Researcher: The target is a helix-hairpin-helix domain protein from a Myxococcales bacterium: MKPLWLMIASLTASPTLAAPALEGQVNINTAKVTDLVKLPGIGPKKAAAIVRLRERKAFTRPVQIRRIKGIGMRTYKKLLPHLTIVGDTNIKEKDCRR

The starting binder is an antibody Fv: VH: QVQLQQSRAELARPGASVKMSCKASGYDFTVFDMQWVKQRPGQALEWIGYIEPYDGYTKNNQKFKDKATLTADKSSSTAYMQLSSLTSDDSAVYYCARESQDFDYWGQGTTLTVSS VL: DIVLTQSPAILSVTPGDSVSLSCRASQSISSSLHWYQQRSHESPRLLITYASKLESGIPSRFSGNGSGTDFTLNINSVETEDFGMYFCQQSSKLPLTFGGGTKLEIK

Structure prediction before any mutation:
Amino acid sequence: MKPLWLMIASLTASPTLAAPALEGQVNINTAKVTDLVKLPGIGPKKAAAIVRLRERKAFTRPVQIRRIKGIGMRTYKKLLPHLTIVGDTNIKEKDCRR
Amino acid sequence: QVQLQQSRAELARPGASVKMSCKASGYDFTVFDMQWVKQRPGQALEWIGYIEPYDGYTKNNQKFKDKATLTADKSSSTAYMQLSSLTSDDSAVYYCARESQDFDYWGQGTTLTVSS
Amino acid sequence: DIVLTQSPAILSVTPGDSVSLSCRASQSISSSLHWYQQRSHESPRLLITYASKLESGIPSRFSGNGSGTDFTLNINSVETEDFGMYFCQQSSKLPLTFGGGTKLEIK
């Protein structure tokens, strides 16, 4: 049961919507660049760096993504809920629209 | 302020062994691999191998498989390289380097002189 | 093993000259080529990663280009602190290998 005031706050959002929330995970050993770039703080250059690193040595621990320049502990903490080294990639932007 | 502090210069006799160290500071030692590189005077850099400090996994250049043994101590954030059966060809400067996507931080080098 | 051939072996220039240093790989390494500077009695210093990405803190007079087998390091308007050795290194395939180096010296 949600309070009425929460619904009113949602309806007053400005035209510049907040960034979409992310759901699911990315397998950093197998994911396509198009899925890697959905990760927080991961643009095309960092996604290419992920691919280059895994081609030489597969990731054995998610924390190894910090080997990529520009991915420090602060960024890693945002990434961690969405990183996996096993299984399928299933990352999606959370759909707040109808 | 990543720093790699290597051990002092070594003087050794042929047939002996030496163990040199590379103490890391300013970063999480277990996240990045530690590379080892040889440089003889006036010659190119040679890749010796690397160690993954997290679990001790190593990969050596085949050229150095019977020459160099790589180890690491997580509690002291220190990587080690032991060189065995020394000959004059082992006289060189030896570098440790942290690997991210490249060798972004290097130690100051340890000079080994092997003389009879 | 991937052989990296650097040329010229020695490059003599006057401060202010612009120069290009060559690195050729014996087989395609895509863009997995890095450039290092080594001044006399110093450790190597990373300049360029993945053929063309300038390392943080490196002056913008340094640049790199190339892909596949042919790579170039450019130094626009050489400064006195730029003299020394330059090495390329490939990270595409084990064993990791370095080029023989180019010595940049004052004319």

What is the site like?

Modeller: It is rich in positive charge, with target R52, R56, R66 and R67 in helices and K57, R61 and K69 in loops. I'll mark binder residues HC (heavy chain) or LC (light chain), numbered sequentially along each; unmarked residues are the target's. Every structure and outcome here is computed, not measured.

Researcher: Tell me what the first candidate, HC T30S+F32P, does to affinity.

Modeller: It sharply lowers predicted affinity, leaving no reliable pose. In CDR-H1, HC T30 makes a backbone hydrogen bond to R61, and HC F32 lies against R66 and R67. Proline removes that ring and may distort the loop, though either edit could be responsible.

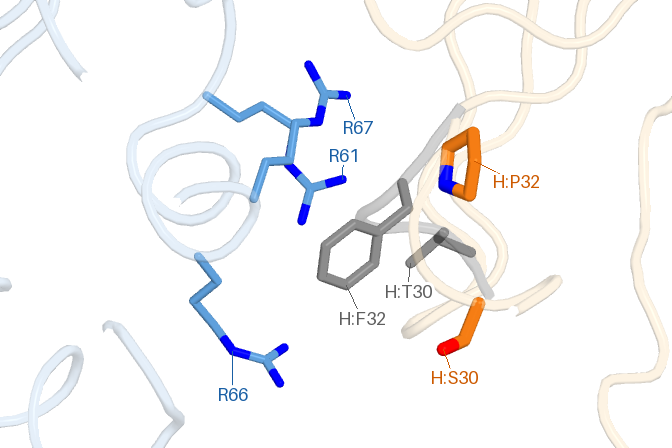
HC T30S+F32P near target R61, R66 and R67, with old side chains gray, new ones orange and target residues blue. Only one of the repeated predictions is pictured each time, with dashes for its possible hydrogen bonds; a bond that most other predictions lack is treated as absent in the text.

Researcher: What verdict would you give HC V31Y + LC E55Y?

Modeller: Very unfavourable; predicted binding plunges and the placement becomes uncertain. Tyrosine may crowd the spot where HC V31 meets V63 and R67, and it cannot replace LC E55's salt bridge to K69.

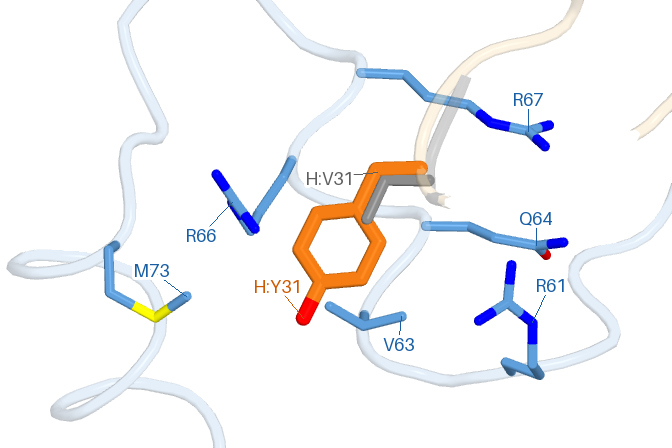
HC V31Y overlaid on the earlier pose, near target V63, R66 and R67.

Researcher: Explain what HC D28N + LC L96S does to binding.

Modeller: It severely impairs modelled binding, and no convincing pose emerges. Asparagine removes the charge that pairs HC D28 with R66. LC L96 only grazes R56, but might help support the neighbouring loops.

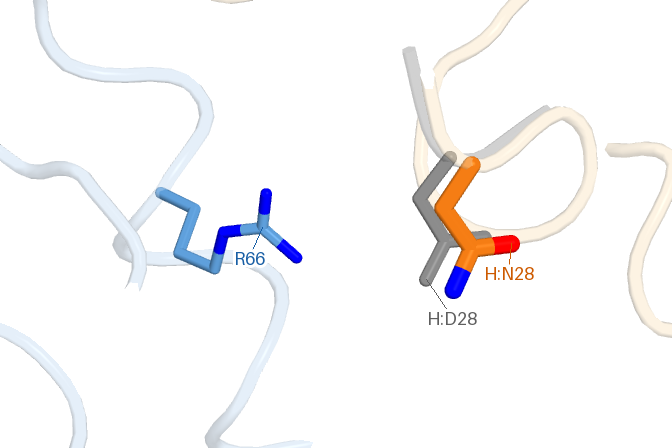
HC D28N overlaid on the earlier pose, beside target R66.

Researcher: After HC S100R + LC Y50F, how well does it bind?

Modeller: Far less well than before, by prediction, with no dependable pose. HC S100 in CDR-H3 brushes R67 and K69, which could repel an arginine. LC Y50, resting on R52, also loses its hydroxyl.

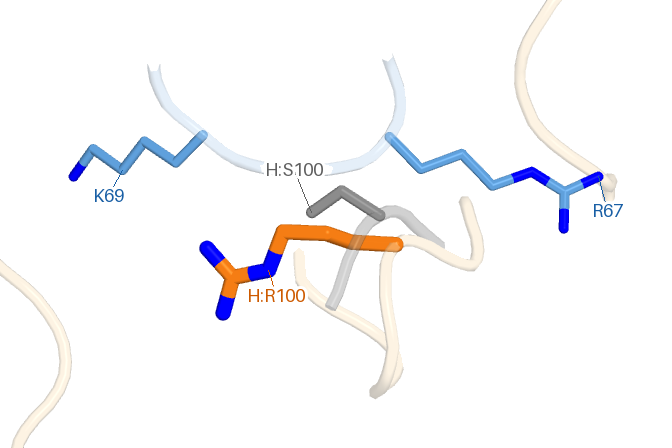
HC S100R near target R67 and K69.

Researcher: What does HC D28N + LC L94Y do to affinity?

Modeller: It leaves predicted affinity about unchanged. The R66 salt bridge goes, while LC Y94 in CDR-L3 turns a glancing contact with R56 into packing and a hydrogen bond. LC L96 settles against R56 too. These gains may offset the loss, or HC D28N may simply cost little. The starting design stays.

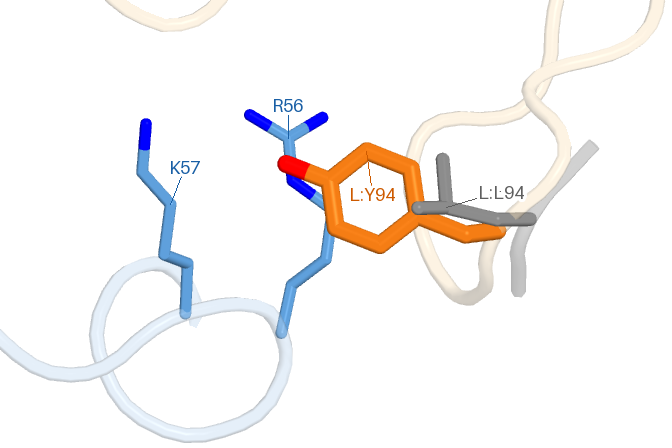
LC L94Y near target R56 and K57.

Researcher: Your verdict on HC E52D+S100Y?

Modeller: Favourable; predicted binding goes up. HC E52 in CDR-H2 scarcely reaches the target, whereas the shorter aspartate forms salt bridges with K57 and R67. HC Y100 lies across R67, I68 and K69, with a backbone hydrogen bond to K69. Nearby, HC D33 trades K57 for R56, HC D55 picks up K57, and HC Y50 meets R56. Either edit could contribute, and both enter the best design so far.

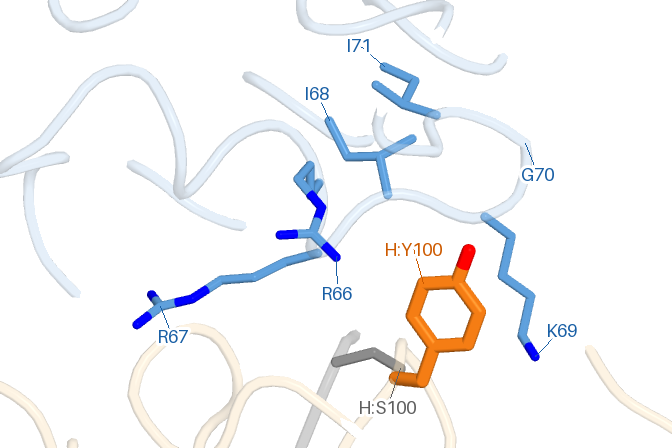
HC S100Y beside target R67, I68 and K69.

Researcher: Explain the effect of HC Y50H+Y100F on that design.

Modeller: It greatly impairs computed binding, leaving the pose unresolved. Histidine offers R56 a smaller ring, and phenylalanine drops the hydroxyl of HC Y100. The hydrogen bond to K69 involves backbone, so I can't assume that hydroxyl explains the result.

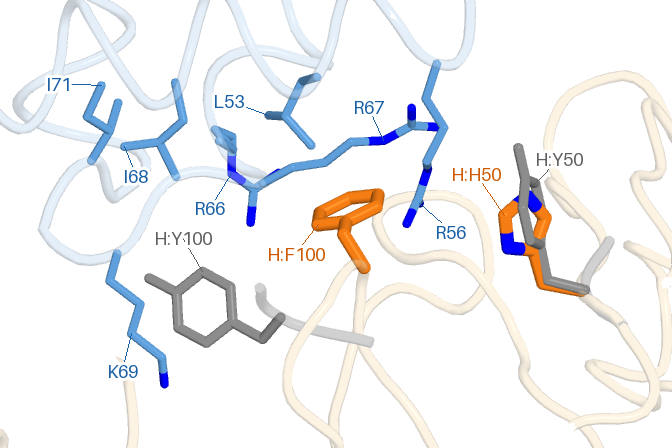
HC Y50H+Y100F overlaid on the earlier pose, near target R56, R67, I68 and K69.

Researcher: How well does it bind after HC Y100I+Q101D?

Modeller: Probably much less well, with no trustworthy pose. Isoleucine replaces a flat ring with a branched side chain. HC Q101 lies against I68 and hydrogen-bonds to the backbone of K69; aspartate is shorter and lacks its amide donor, which may outweigh any charge attraction.

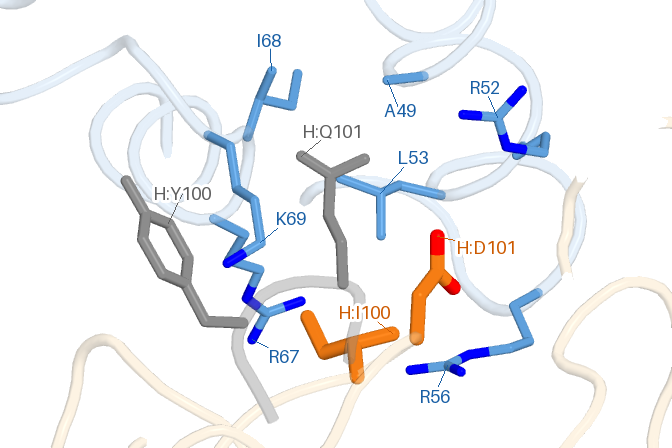
HC Y100I+Q101D overlaid on the earlier pose, near target L53, R67, I68 and K69.

Researcher: Tell me what HC Y57D+Y100S does to affinity.

Modeller: It raises predicted affinity, making this the best design so far. HC 57 gives up its packing on K57, and the restored HC S100 touches only R67. HC D33 and HC Y50 move from R56 to K57, HC D52 lets go of K57, and HC Q101 gains L53. These contacts don't clearly explain the gain, though added negative charge may help. Evidently tyrosine at HC 100 is not essential.

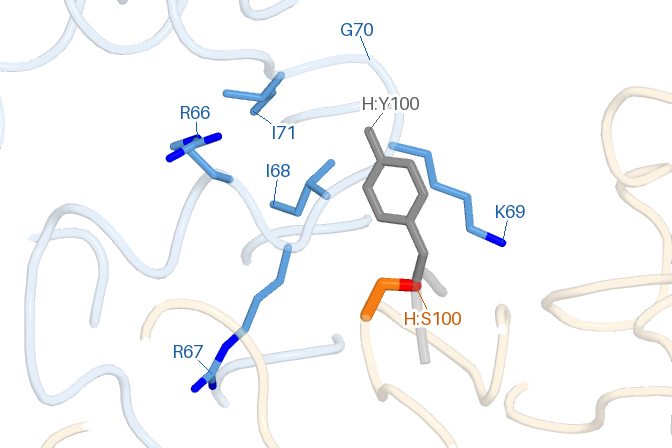
HC Y100S beside target R67, I68 and K69.

Researcher: What verdict does HC D28E + LC L96F get?

Modeller: Unfavourable; modelled binding goes down. Glutamate keeps the R66 salt bridge, and phenylalanine packs against R56 where leucine hardly reaches. The contacts don't account for the decline.

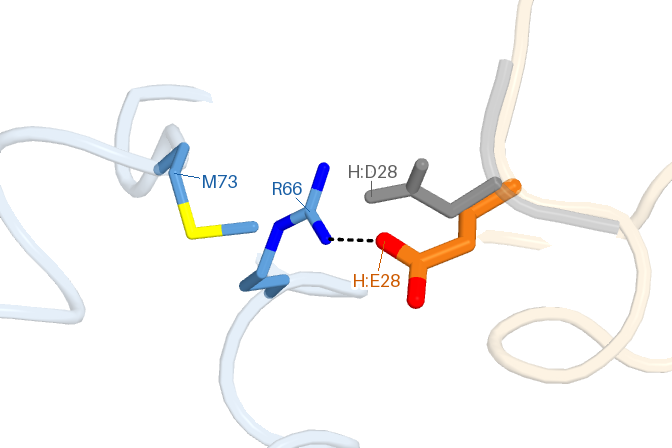
HC D28E near target R66 and M73.

Researcher: Explain what HC D52S+S100K does.

Modeller: It badly impairs predicted binding, and no pose is credible. HC D52, by now paired with R61, loses its charge, while lysine brings a positive one next to R67. Both plausibly weaken the attraction.

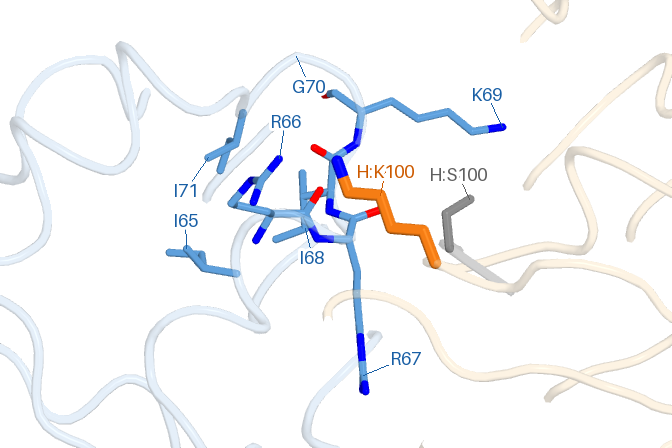
HC S100K overlaid on the earlier pose, near target R66, R67 and K69.

Researcher: And after HC Y54F+E99Y, how well does it bind?

Modeller: Probably far less well, with its position in doubt. Phenylalanine keeps the ring that HC Y54 rests on R61, but HC 99 loses the acid that pairs with R56. I suspect the latter, though the edits aren't separated.

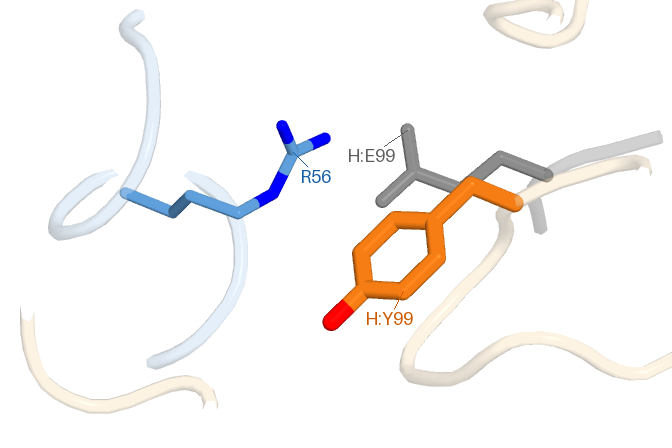
HC E99Y beside target R56.

Researcher: What does HC D102F+D104T do to affinity?

Modeller: It lowers predicted affinity steeply, without a settled pose. HC D102 forms a salt bridge with K69, and HC D104 sits at that lysine's fringe. Removing both acids probably leaves its charge poorly matched.

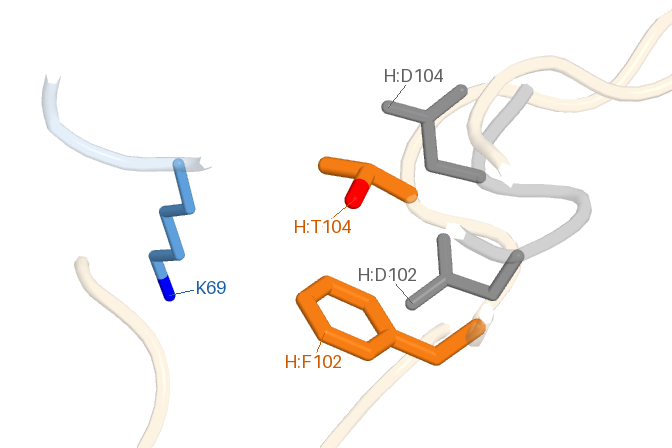
HC D102F+D104T near target K69.

Researcher: What is your verdict on LC K53E+L94D?

Modeller: Favourable; computed binding rises. Neither original residue holds a steady contact. Now LC E53 in CDR-L2 forms a salt bridge with R52, and LC D94 forms one with R56. HC E99 regains K57 and LC L96 packs against R56, although HC S100 leaves R67. Both new acids appear to suit this basic surface, and this becomes the best design so far.

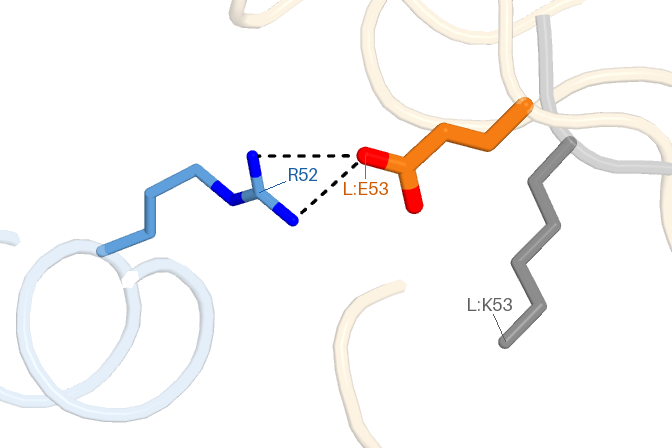
LC K53E beside target R52.

Researcher: Explain what HC F32Y + LC S32K does to binding.

Modeller: It leaves predicted binding roughly unchanged. HC Y32 stays against R67 and hydrogen-bonds to the backbone of R66. LC 32, previously without a steady partner, pairs with the target's E55. However, HC V31 loses V63, and HC Q101 and HC D102 lose their bonds to K69. The changes seem to cancel, so neither edit is kept.

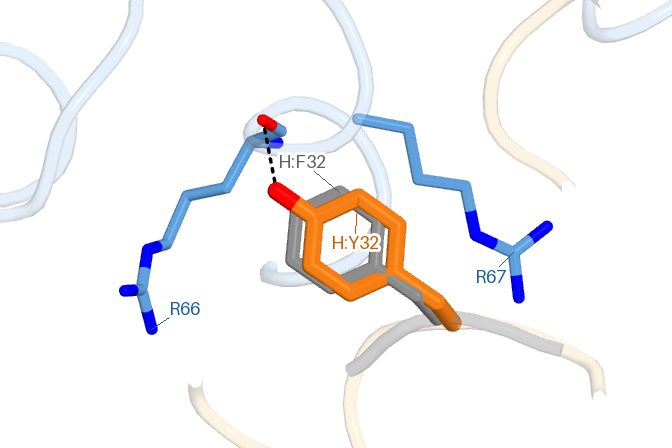
HC F32Y near target R66 and R67.

Researcher: Which design is best overall?

Modeller: The one carrying HC E52D+Y57D and LC K53E+L94D, with a confidently modelled interface and far better predicted binding than the start: VH: QVQLQQSRAELARPGASVKMSCKASGYDFTVFDMQWVKQRPGQALEWIGYIDPYDGDTKNNQKFKDKATLTADKSSSTAYMQLSSLTSDDSAVYYCARESQDFDYWGQGTTLTVSS VL: DIVLTQSPAILSVTPGDSVSLSCRASQSISSSLHWYQQRSHESPRLLITYASELESGIPSRFSGNGSGTDFTLNINSVETEDFGMYFCQQSSKDPLTFGGGTKLEIK

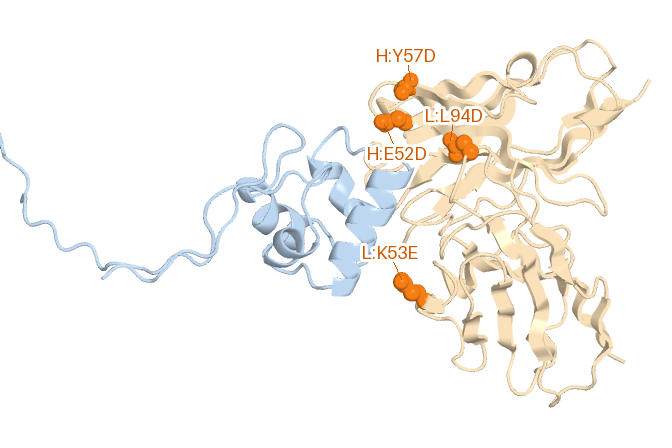
The final complex, with the target pale blue, the binder pale orange and side chains that differ from the start as orange spheres.

Researcher: What does this target want from a binder?

Modeller: The predictions favour acids facing its arginines and lysines: HC D28 at R66, HC D33 at K57 and R67, HC D52 at R61, HC E99 at R56 and K57, LC E53 at R52, LC D94 at R56, and HC D102 and LC E55 at K69.

They also favour keeping the aromatic rings of HC F32, HC Y50, HC Y54 and LC Y50 against those long side chains, compact HC V31 against V63, and HC Q101's neutral amide by I68 and K69. HC 100 accommodates serine or tyrosine.

They argue against positive charge at HC 100, proline at HC 32, and removing the acids around R56 and K69, though each warning rests on paired edits. Extra contacts alone do not ensure better predicted binding.